Substitutions in a minibinder against a site-specific integrase

The target, a site-specific integrase from Enterobacteriaceae (possibly one domain of it): MAKADELTFADFLSINSRLRQVSDTWADLWVSIYYTQLSVGKLVALRFEDISESGSPLKKSGIIHLLAENPVRHIIQKRRSLYPEDEFIFQSHSNRVKSIAKPVTVVAFNQALRDIAKYVTDKSVSSNSARRVQNIIHKAA

The starting binder, 86 residues long: SMTLAEKLEEAVELLKKSDKKSPDAYIKVLEIFSEILFGEGVEDLSEDQKAERFMDLLDLADLLIEGDEEKLMKKVEEVGEKYEKQ

Folding the sequences together gives this model.
């Protein structure tokens, strides 16, 4: 049973699938917040140069070290393969000048979440909602 | 008793019988998929095993909303066979 400010796991999945229909970057970011429990602001700042191709950290940042032992590393590796020229892990592909790498913005991501979530739940949804998902994966006996 | 693949397939058939493309019907199927993959015995899985099941669940959810039944049923069979032997 989901708490009042929690997303059900099914709602989390539905939001992800709807995000992916418009942006695989937004969908991967949504899942990455869930995996890492980090704020979206910290995630959009991440660059591929801070990690190796295998996902091992190249810098002694606490955030980078966390990513190497987290399932999010599989998303990072997938995105490196899909977008070999990207600078940011969650890079925007909607900018007019493709030679200027920019990450997806928090404002645009939260707006997309508000637009999509109305088809899924009556609850107010933002990037932080991915940190408050009904815990069915980590249930203990 | 039903195999894992048969349970997943049954959930898809519920969607076909309901008011198709209803948000409620889609959510209901996702709930059933989640219960099947993360129900009894989930506490025995490693974190990597849970992550693998979660990624398959995300793929199933994507295929469900895309509406390509052939791709969906192929993935359902693949997932069901993969985890039946756990």
């Amino acid at each position: 049973m989901a708490k009042a400010d929690e997303l059900t796991f099914a709602d989390f999945l539905s939001i992800n699938s709807r995000l992916r229909q418009v942006s695989d970057t937004w969908a991967d970011l949504w899942v990455s917040i869930y995996y890492t429990q980090l704020s979206v602001g910290k995630l959009v700042a991440l660059r591929f140069e801070d990690i190796s191709e295998s996902g091992s950290p190249l810098k002694k940042s606490g955030i980078i070290h966390l990513l190497a032992e987290n399932p999010v590393r599989h998303i990072i590796q997938k995105r490196r393969s899909l977008y070999p020229e990207d600078e940011f892990i969650f890079q925007s592909h909607s900018n007019r000048v493709k030679s200027i790498a920019k990450p997806v913005t928090v404002v645009a991501f939260n707006q997309a979440l508000r637009d999509i979530a109305k088809y899924v739940t009556d609850k107010s949804v933002s990037s932080n909602s991915a940190r408050r998902v009904q815990n069915i994966i980590h249930k203990a006996a | 008793s039903m195999t894992l693949a048969e349970k997943l397939e049954e959930a898809v058939e519920l969607l076909k019988k309901s008011d198709k493309k209803s948000p409620d019907a889609y959510i209901k199927v996702l709930e059933i998929f989640s219960e099947i993959l993360f129900g009894e015995g989930v506490e025995d899985l490693s974190e990597d095993q849970k992550a693998e099941r979660f990624m398959d669940l995300l793929d199933l959810a994507d295929l469900l909303i895309e509406g390509d039944e052939e791709k969906l049923m192929k993935k359902v069979e693949e997932v069901g066979e993969k985890y039946e032997k756990q």

The site was mostly helical. It comprised a hydrophobic patch around target Phe9, Leu13, Val31 and Tyr35, flanked by polar Ser17, Arg18 and Arg20 and by the stretch from Pro71 to Ile75. The binder approached with its second and third helices.

All structures and effects on binding here were predicted by computer, not measured. Each mutant was made from the running best, initially the starting binder, and compared with it.

The first mutant combined Ser34 to Thr and Phe38 to Met in helix 2 with Met55 to Phe in helix 3. The modelled interaction got stronger, and this became the running best. Met55 had only grazed target Tyr35 and His74, whereas the broad phenyl ring lay against both and reached Ile75. Thr34 stayed on target Phe9, and Met38 kept target Ile136 but lost Ile137. Better packing plausibly helped, though no single substitution could be credited.

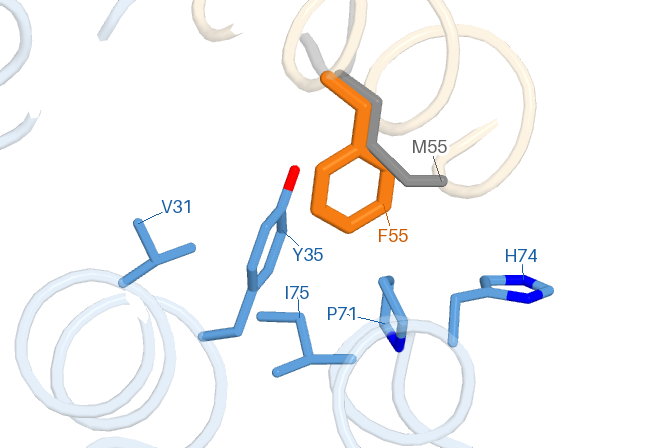
Met55 to Phe near target Tyr35, His74 and Ile75, with the old side chain gray, the new one orange and target residues blue. Throughout, dashed lines are the polar contacts of just the one model drawn; the text goes by what most predictions agree on, which may be fewer bonds.

Ala51 to Val, Leu57 to Phe and Ile65 to Tyr, all in helix 3, made the modelled interaction much weaker. Val51 and Phe57 kept their predecessors' partners. Tyr65 added a contact with target Ser17 and a hydrogen bond to Arg18, while binder Leu58 lost target Asn16. These contacts hardly explained the drop, although three larger side chains may have crowded the interface.

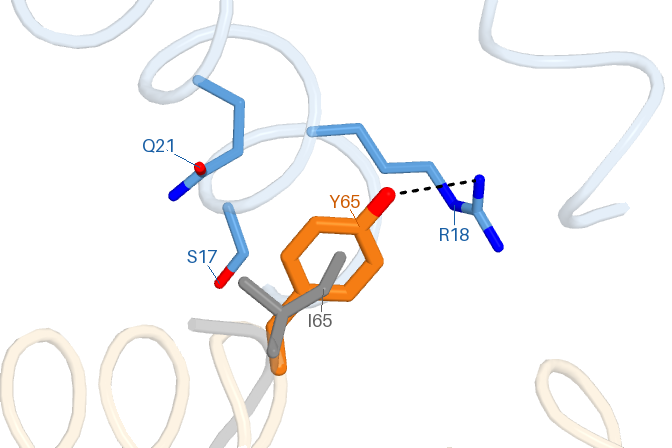
Ile65 to Tyr beside target Ser17, Arg18 and Gln21.

With Asp24 to Lys in helix 2 and Ala61 to Ser in helix 3, the modelled interaction strengthened, and both were carried forward. Residue 24 made no lasting target contact in either form. Ala61 had brushed target Leu13 and Ser17, but serine, adding only a hydroxyl, hydrogen-bonded to the Leu13 backbone and to Ser17. That made it the likelier contributor, though the charge reversal at 24 could also have mattered.

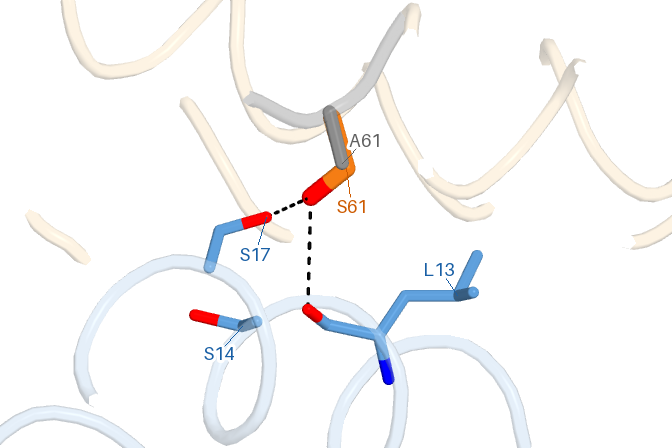
Ala61 to Ser among target Leu13, Ser14 and Ser17.

Glu66 to Ala, in helix 3, left the modelled interaction about the same and was not kept. The glutamate had no steady partner, and alanine just reached target Gln21, suggesting a peripheral position.

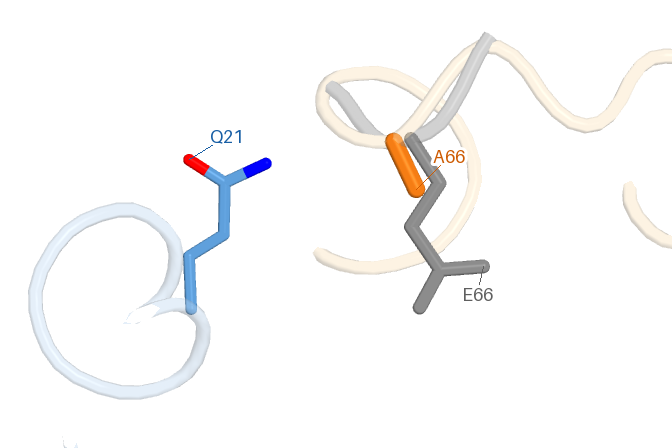
Glu66 to Ala near target Gln21.

Pairing Leu30 to Met in helix 2 with Phe54 to Asp in helix 3 made little difference to the modelled interaction, so the running best stood. Met30 sat more loosely on target Ala10. Phe54 had contacted target Phe9, Phe12, Val31, Tyr34 and Tyr35, of which aspartate kept only Phe9 and Tyr35. A charge in hydrophobic surroundings is usually costly, but a new hydrogen bond to Tyr35 perhaps compensated.

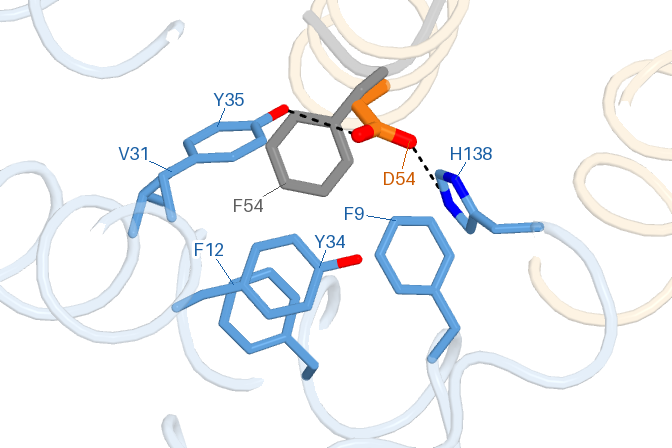
Phe54 to Asp among target Phe9, Phe12, Val31, Tyr34 and Tyr35.

The modelled interaction became far weaker with Ala51 to Gln and Ser61 to Ala, both in helix 3. Gln51 still rested on target Pro71, but the salt bridge from binder Asp48 to target Arg73 disappeared. Without the hydroxyl, residue 61 retained only a backbone hydrogen bond to target Ser17. This supported a role for the serine, although the glutamine might have shared the blame.

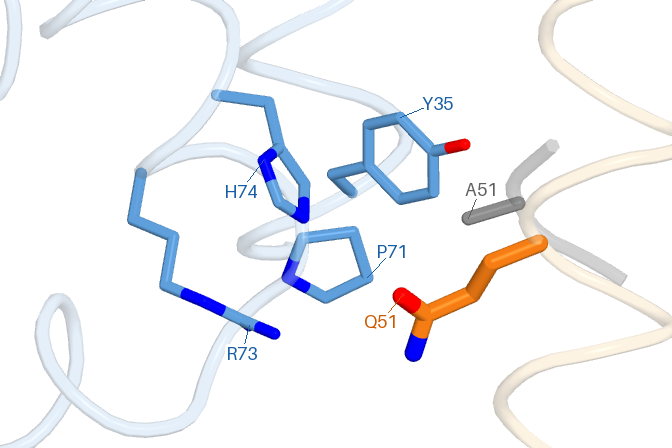
Ala51 to Gln near target Pro71, Arg73 and His74.

Tyr26 to Gln, in helix 2, gave a stronger modelled interaction and entered the running best. Tyrosine had made no steady target contact, while glutamine hydrogen-bonded to target Arg18. Binder Ser61 also gained a backbone hydrogen bond to target Ser17. Here the gain belonged to one substitution, probably because a flexible amide could offer its oxygen to the arginine.

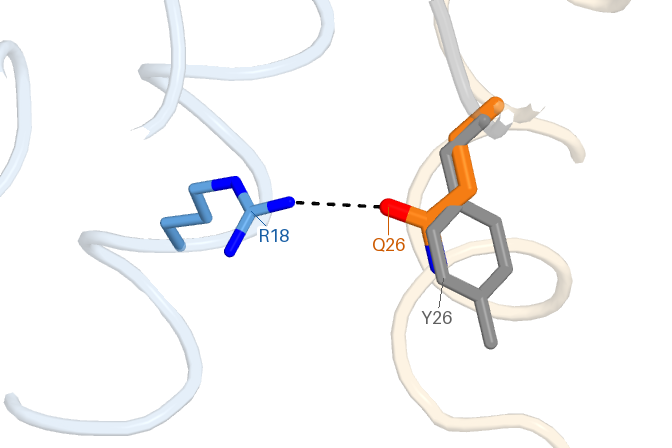
Tyr26 to Gln beside target Arg18.

After Phe55 to Val in helix 3, the modelled interaction was essentially unchanged, and phenylalanine stayed. The short valine lost target His74 and Ile75 and scarcely reached Tyr35. The bridge to target Arg73 also went, while binder Val42 picked up target Ile137. The ring was apparently dispensable, which cautioned against crediting it with the first mutant's gain.

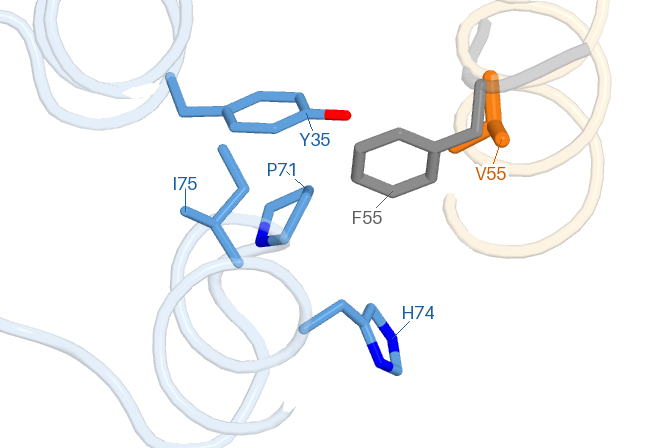
Phe55 to Val near target Tyr35, His74 and Ile75.

The modelled interaction held level with Phe54 to Leu in helix 3, which was not adopted. Leucine gave up target Phe12 and Val31 but still met Phe9, Tyr34 and Tyr35. A smaller aliphatic group seemed sufficient against these aromatic residues.

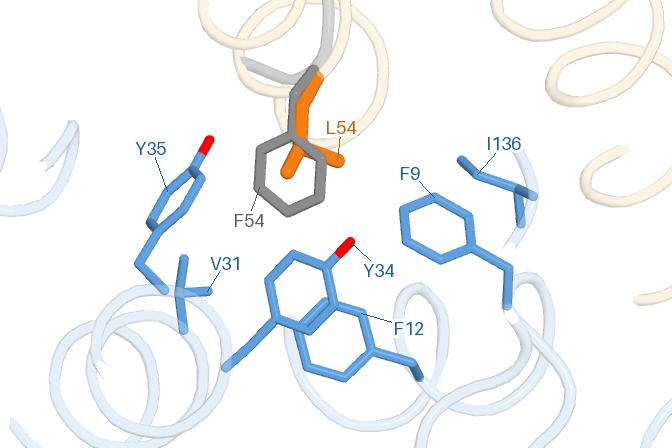
Phe54 to Leu among target Phe9, Tyr34 and Tyr35.

Ala51 to Leu, Phe54 to Met and Phe55 to Tyr together had no clear effect on the modelled interaction and were set aside. In this part of helix 3, Leu51 added target Tyr35 to its contact with Pro71, Met54 lost target Phe12 and Val31, and Tyr55 kept only target His74. The bridge to target Arg73 broke again. Bulk at 51 was therefore not always harmful.

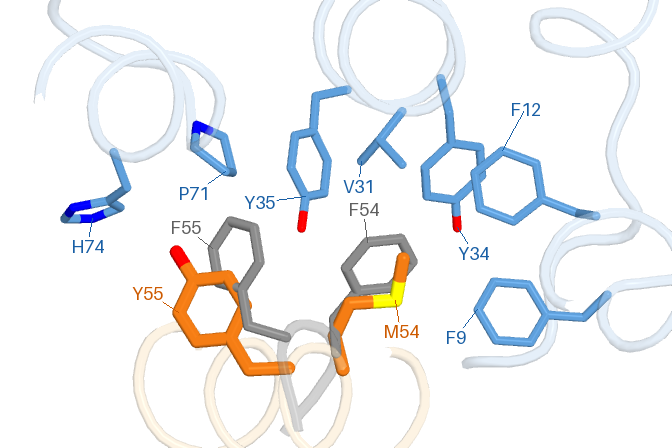
Phe54 to Met and Phe55 to Tyr near target Phe9, Tyr34, Tyr35 and His74.

Glu31 to Gln in helix 2 and Glu40 to Lys in the following loop neither strengthened nor weakened the modelled interaction appreciably, and neither was kept. Gln31 settled more closely on target Ala10, and residue 40 still lacked a stable partner. Neither negative charge appeared essential.

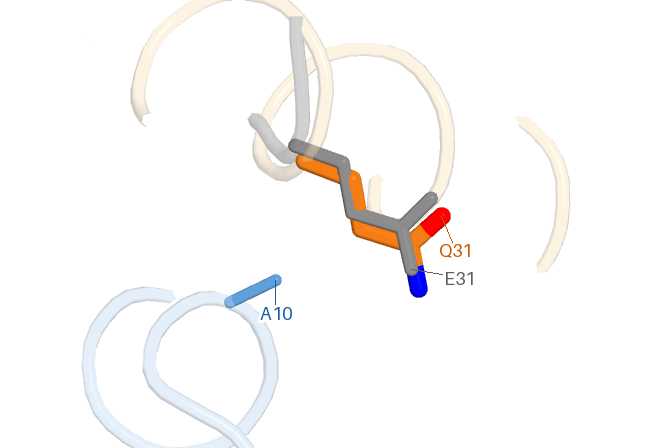
Glu31 to Gln beside target Ala10.

For Ile27 to Thr in helix 2 with Ile65 to Leu in helix 3, the modelled interaction stayed much as it was, as did the running best. Threonine loosened the contact with target Ala10, and binder Gln26 lost its bond to target Arg18. Leu65, however, extended from target Ser17 to Arg18 and Gln21. Packing along those long polar side chains may have offset the losses.

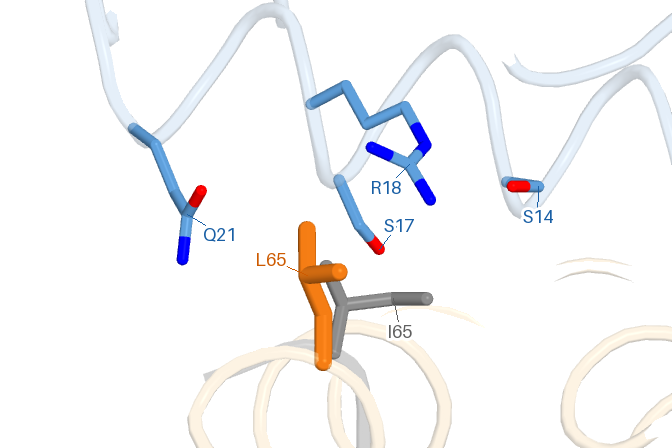
Ile65 to Leu near target Ser17, Arg18 and Gln21.

Glu31 to Lys in helix 2 and Phe55 to Asp in helix 3 weakened the modelled interaction. Residue 31 still only skimmed target Ala10. Asp55 exchanged packing on target Tyr35, His74 and Ile75 for a hydrogen bond to Tyr35. Since valine had been tolerated, the cost of stripping water from a carboxylate seemed a likelier cause than lost packing, though Lys31 was not excluded.

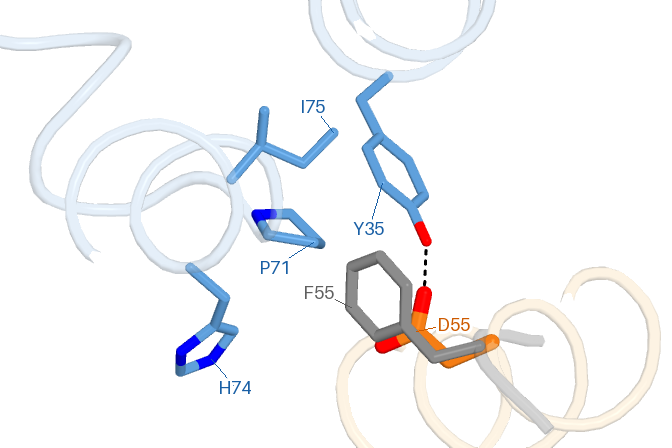
Phe55 to Asp near target Tyr35, His74 and Ile75.

Phe54 to Met and Phe55 to Tyr, now with Ala51 intact, produced a modelled interaction comparable to that of the running best, which remained in place. Met54 kept every target partner except Val31. Tyr55 lost target Ile75, but held Tyr35 and His74 and hydrogen-bonded to the Pro71 backbone, apparently an even trade.

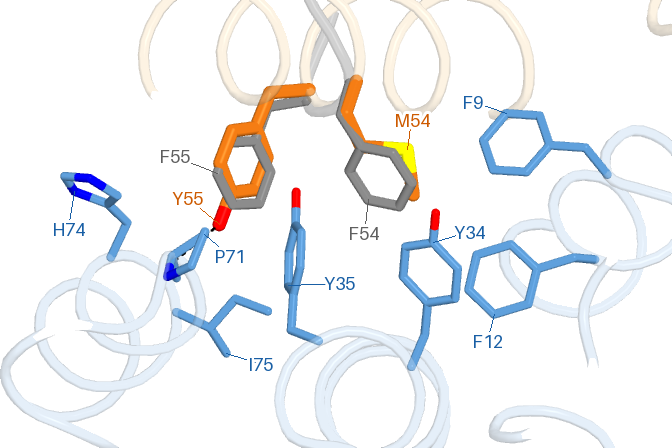
Phe54 to Met and Phe55 to Tyr near target Phe9, Tyr35, Pro71 and His74.

Leu57 to Phe alone, in helix 3, made the modelled interaction weaker. The ring pressed against target Phe9 and Leu13, which leucine had only lightly touched. However, binder Leu58 lost target Leu13, and binder Ser61 lost its backbone hydrogen bond to target Ser17. The extra bulk probably displaced its neighbours, and may also have hurt the earlier mutant containing Phe57.

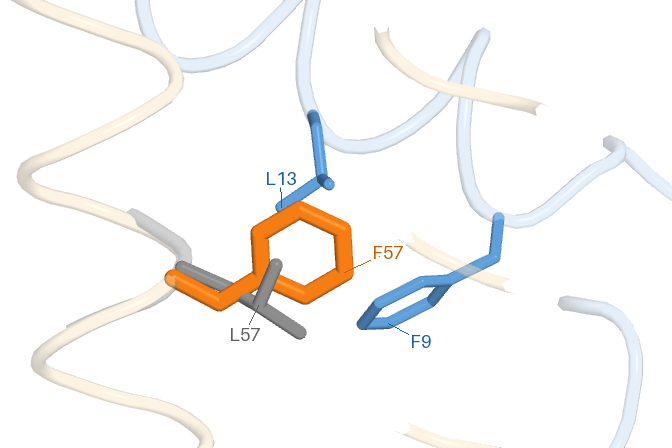
Leu57 to Phe against target Phe9 and Leu13.

A weaker modelled interaction followed Lys24 to Gln in helix 2 with Asp62 to Gln and Ile65 to Ala in helix 3. Asp62 had hydrogen-bonded to target Ser17 and formed a salt bridge with Arg20, whereas neutral glutamine merely lay against Arg20. Ala65 drew back from target Ser17, Gln24 grazed target Tyr119, and binder Gln26 lost target Arg18. The missing polar bonds offered a plausible explanation, without singling out one substitution.

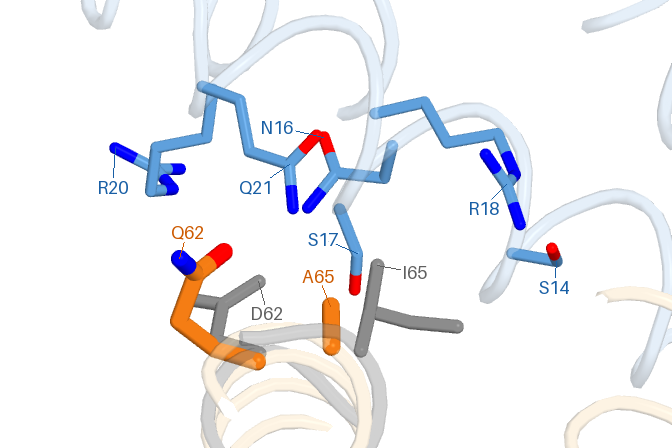
Asp62 to Gln and Ile65 to Ala near target Ser17, Arg18, Arg20 and Gln21.

With Ile27 to Ser in helix 2 and Ile65 to Asn in helix 3, the modelled interaction weakened. Ser27 made only glancing contact with target Ala10 and Asp11. Asn65 stayed on target Ser17 and hydrogen-bonded to Gln21, but the bond from binder Gln26 to target Arg18 was lost. Asparagine perhaps lacked the hydrophobic packing that leucine had supplied in compensation.

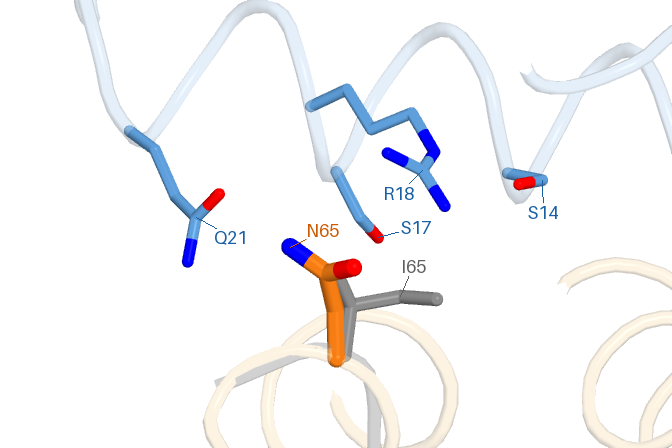
Ile65 to Asn near target Ser17, Arg18 and Gln21.

The overall best carried Asp24 to Lys, Tyr26 to Gln, Ser34 to Thr, Phe38 to Met, Met55 to Phe and Ala61 to Ser. Its modelled interaction was far stronger than that of the starting binder, and its interface was predicted with confidence.

Its sequence: SMTLAEKLEEAVELLKKSDKKSPKAQIKVLEIFTEILMGEGVEDLSEDQKAERFFDLLDLSDLLIEGDEEKLMKKVEEVGEKYEKQ

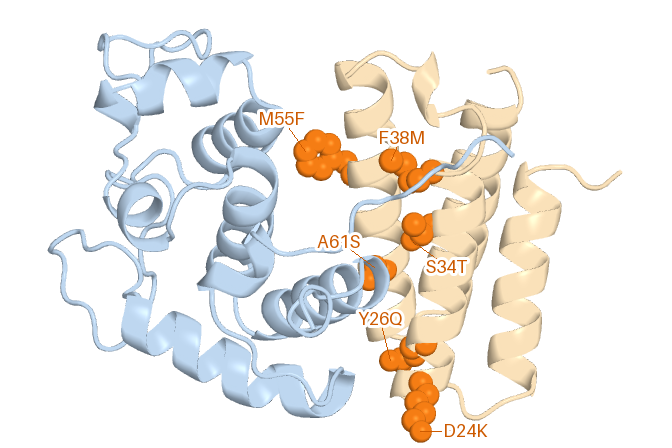
The final complex, with the target pale blue, the binder pale orange and side chains that differ from the start as orange spheres.

The predictions favored polar partners around target Ser17, Arg18 and Arg20: glutamine at binder position 26, the only gain isolated to one substitution, and probably serine at 61 and aspartate at 62. Beside them, binder Ile27, Leu30, Phe54, Phe55 and Leu58 supplied hydrophobic packing. Position 54 was permissive, position 55 accepted phenylalanine, tyrosine or valine, and position 65 appeared to suit isoleucine or leucine. The salt bridge to target Arg73 seemed optional. The predictions argued against phenylalanine at 57 and, less certainly because other substitutions came with them, against aspartate at 55, removing the hydroxyl at 61 or the charge at 62, and small polar residues at both 27 and 65.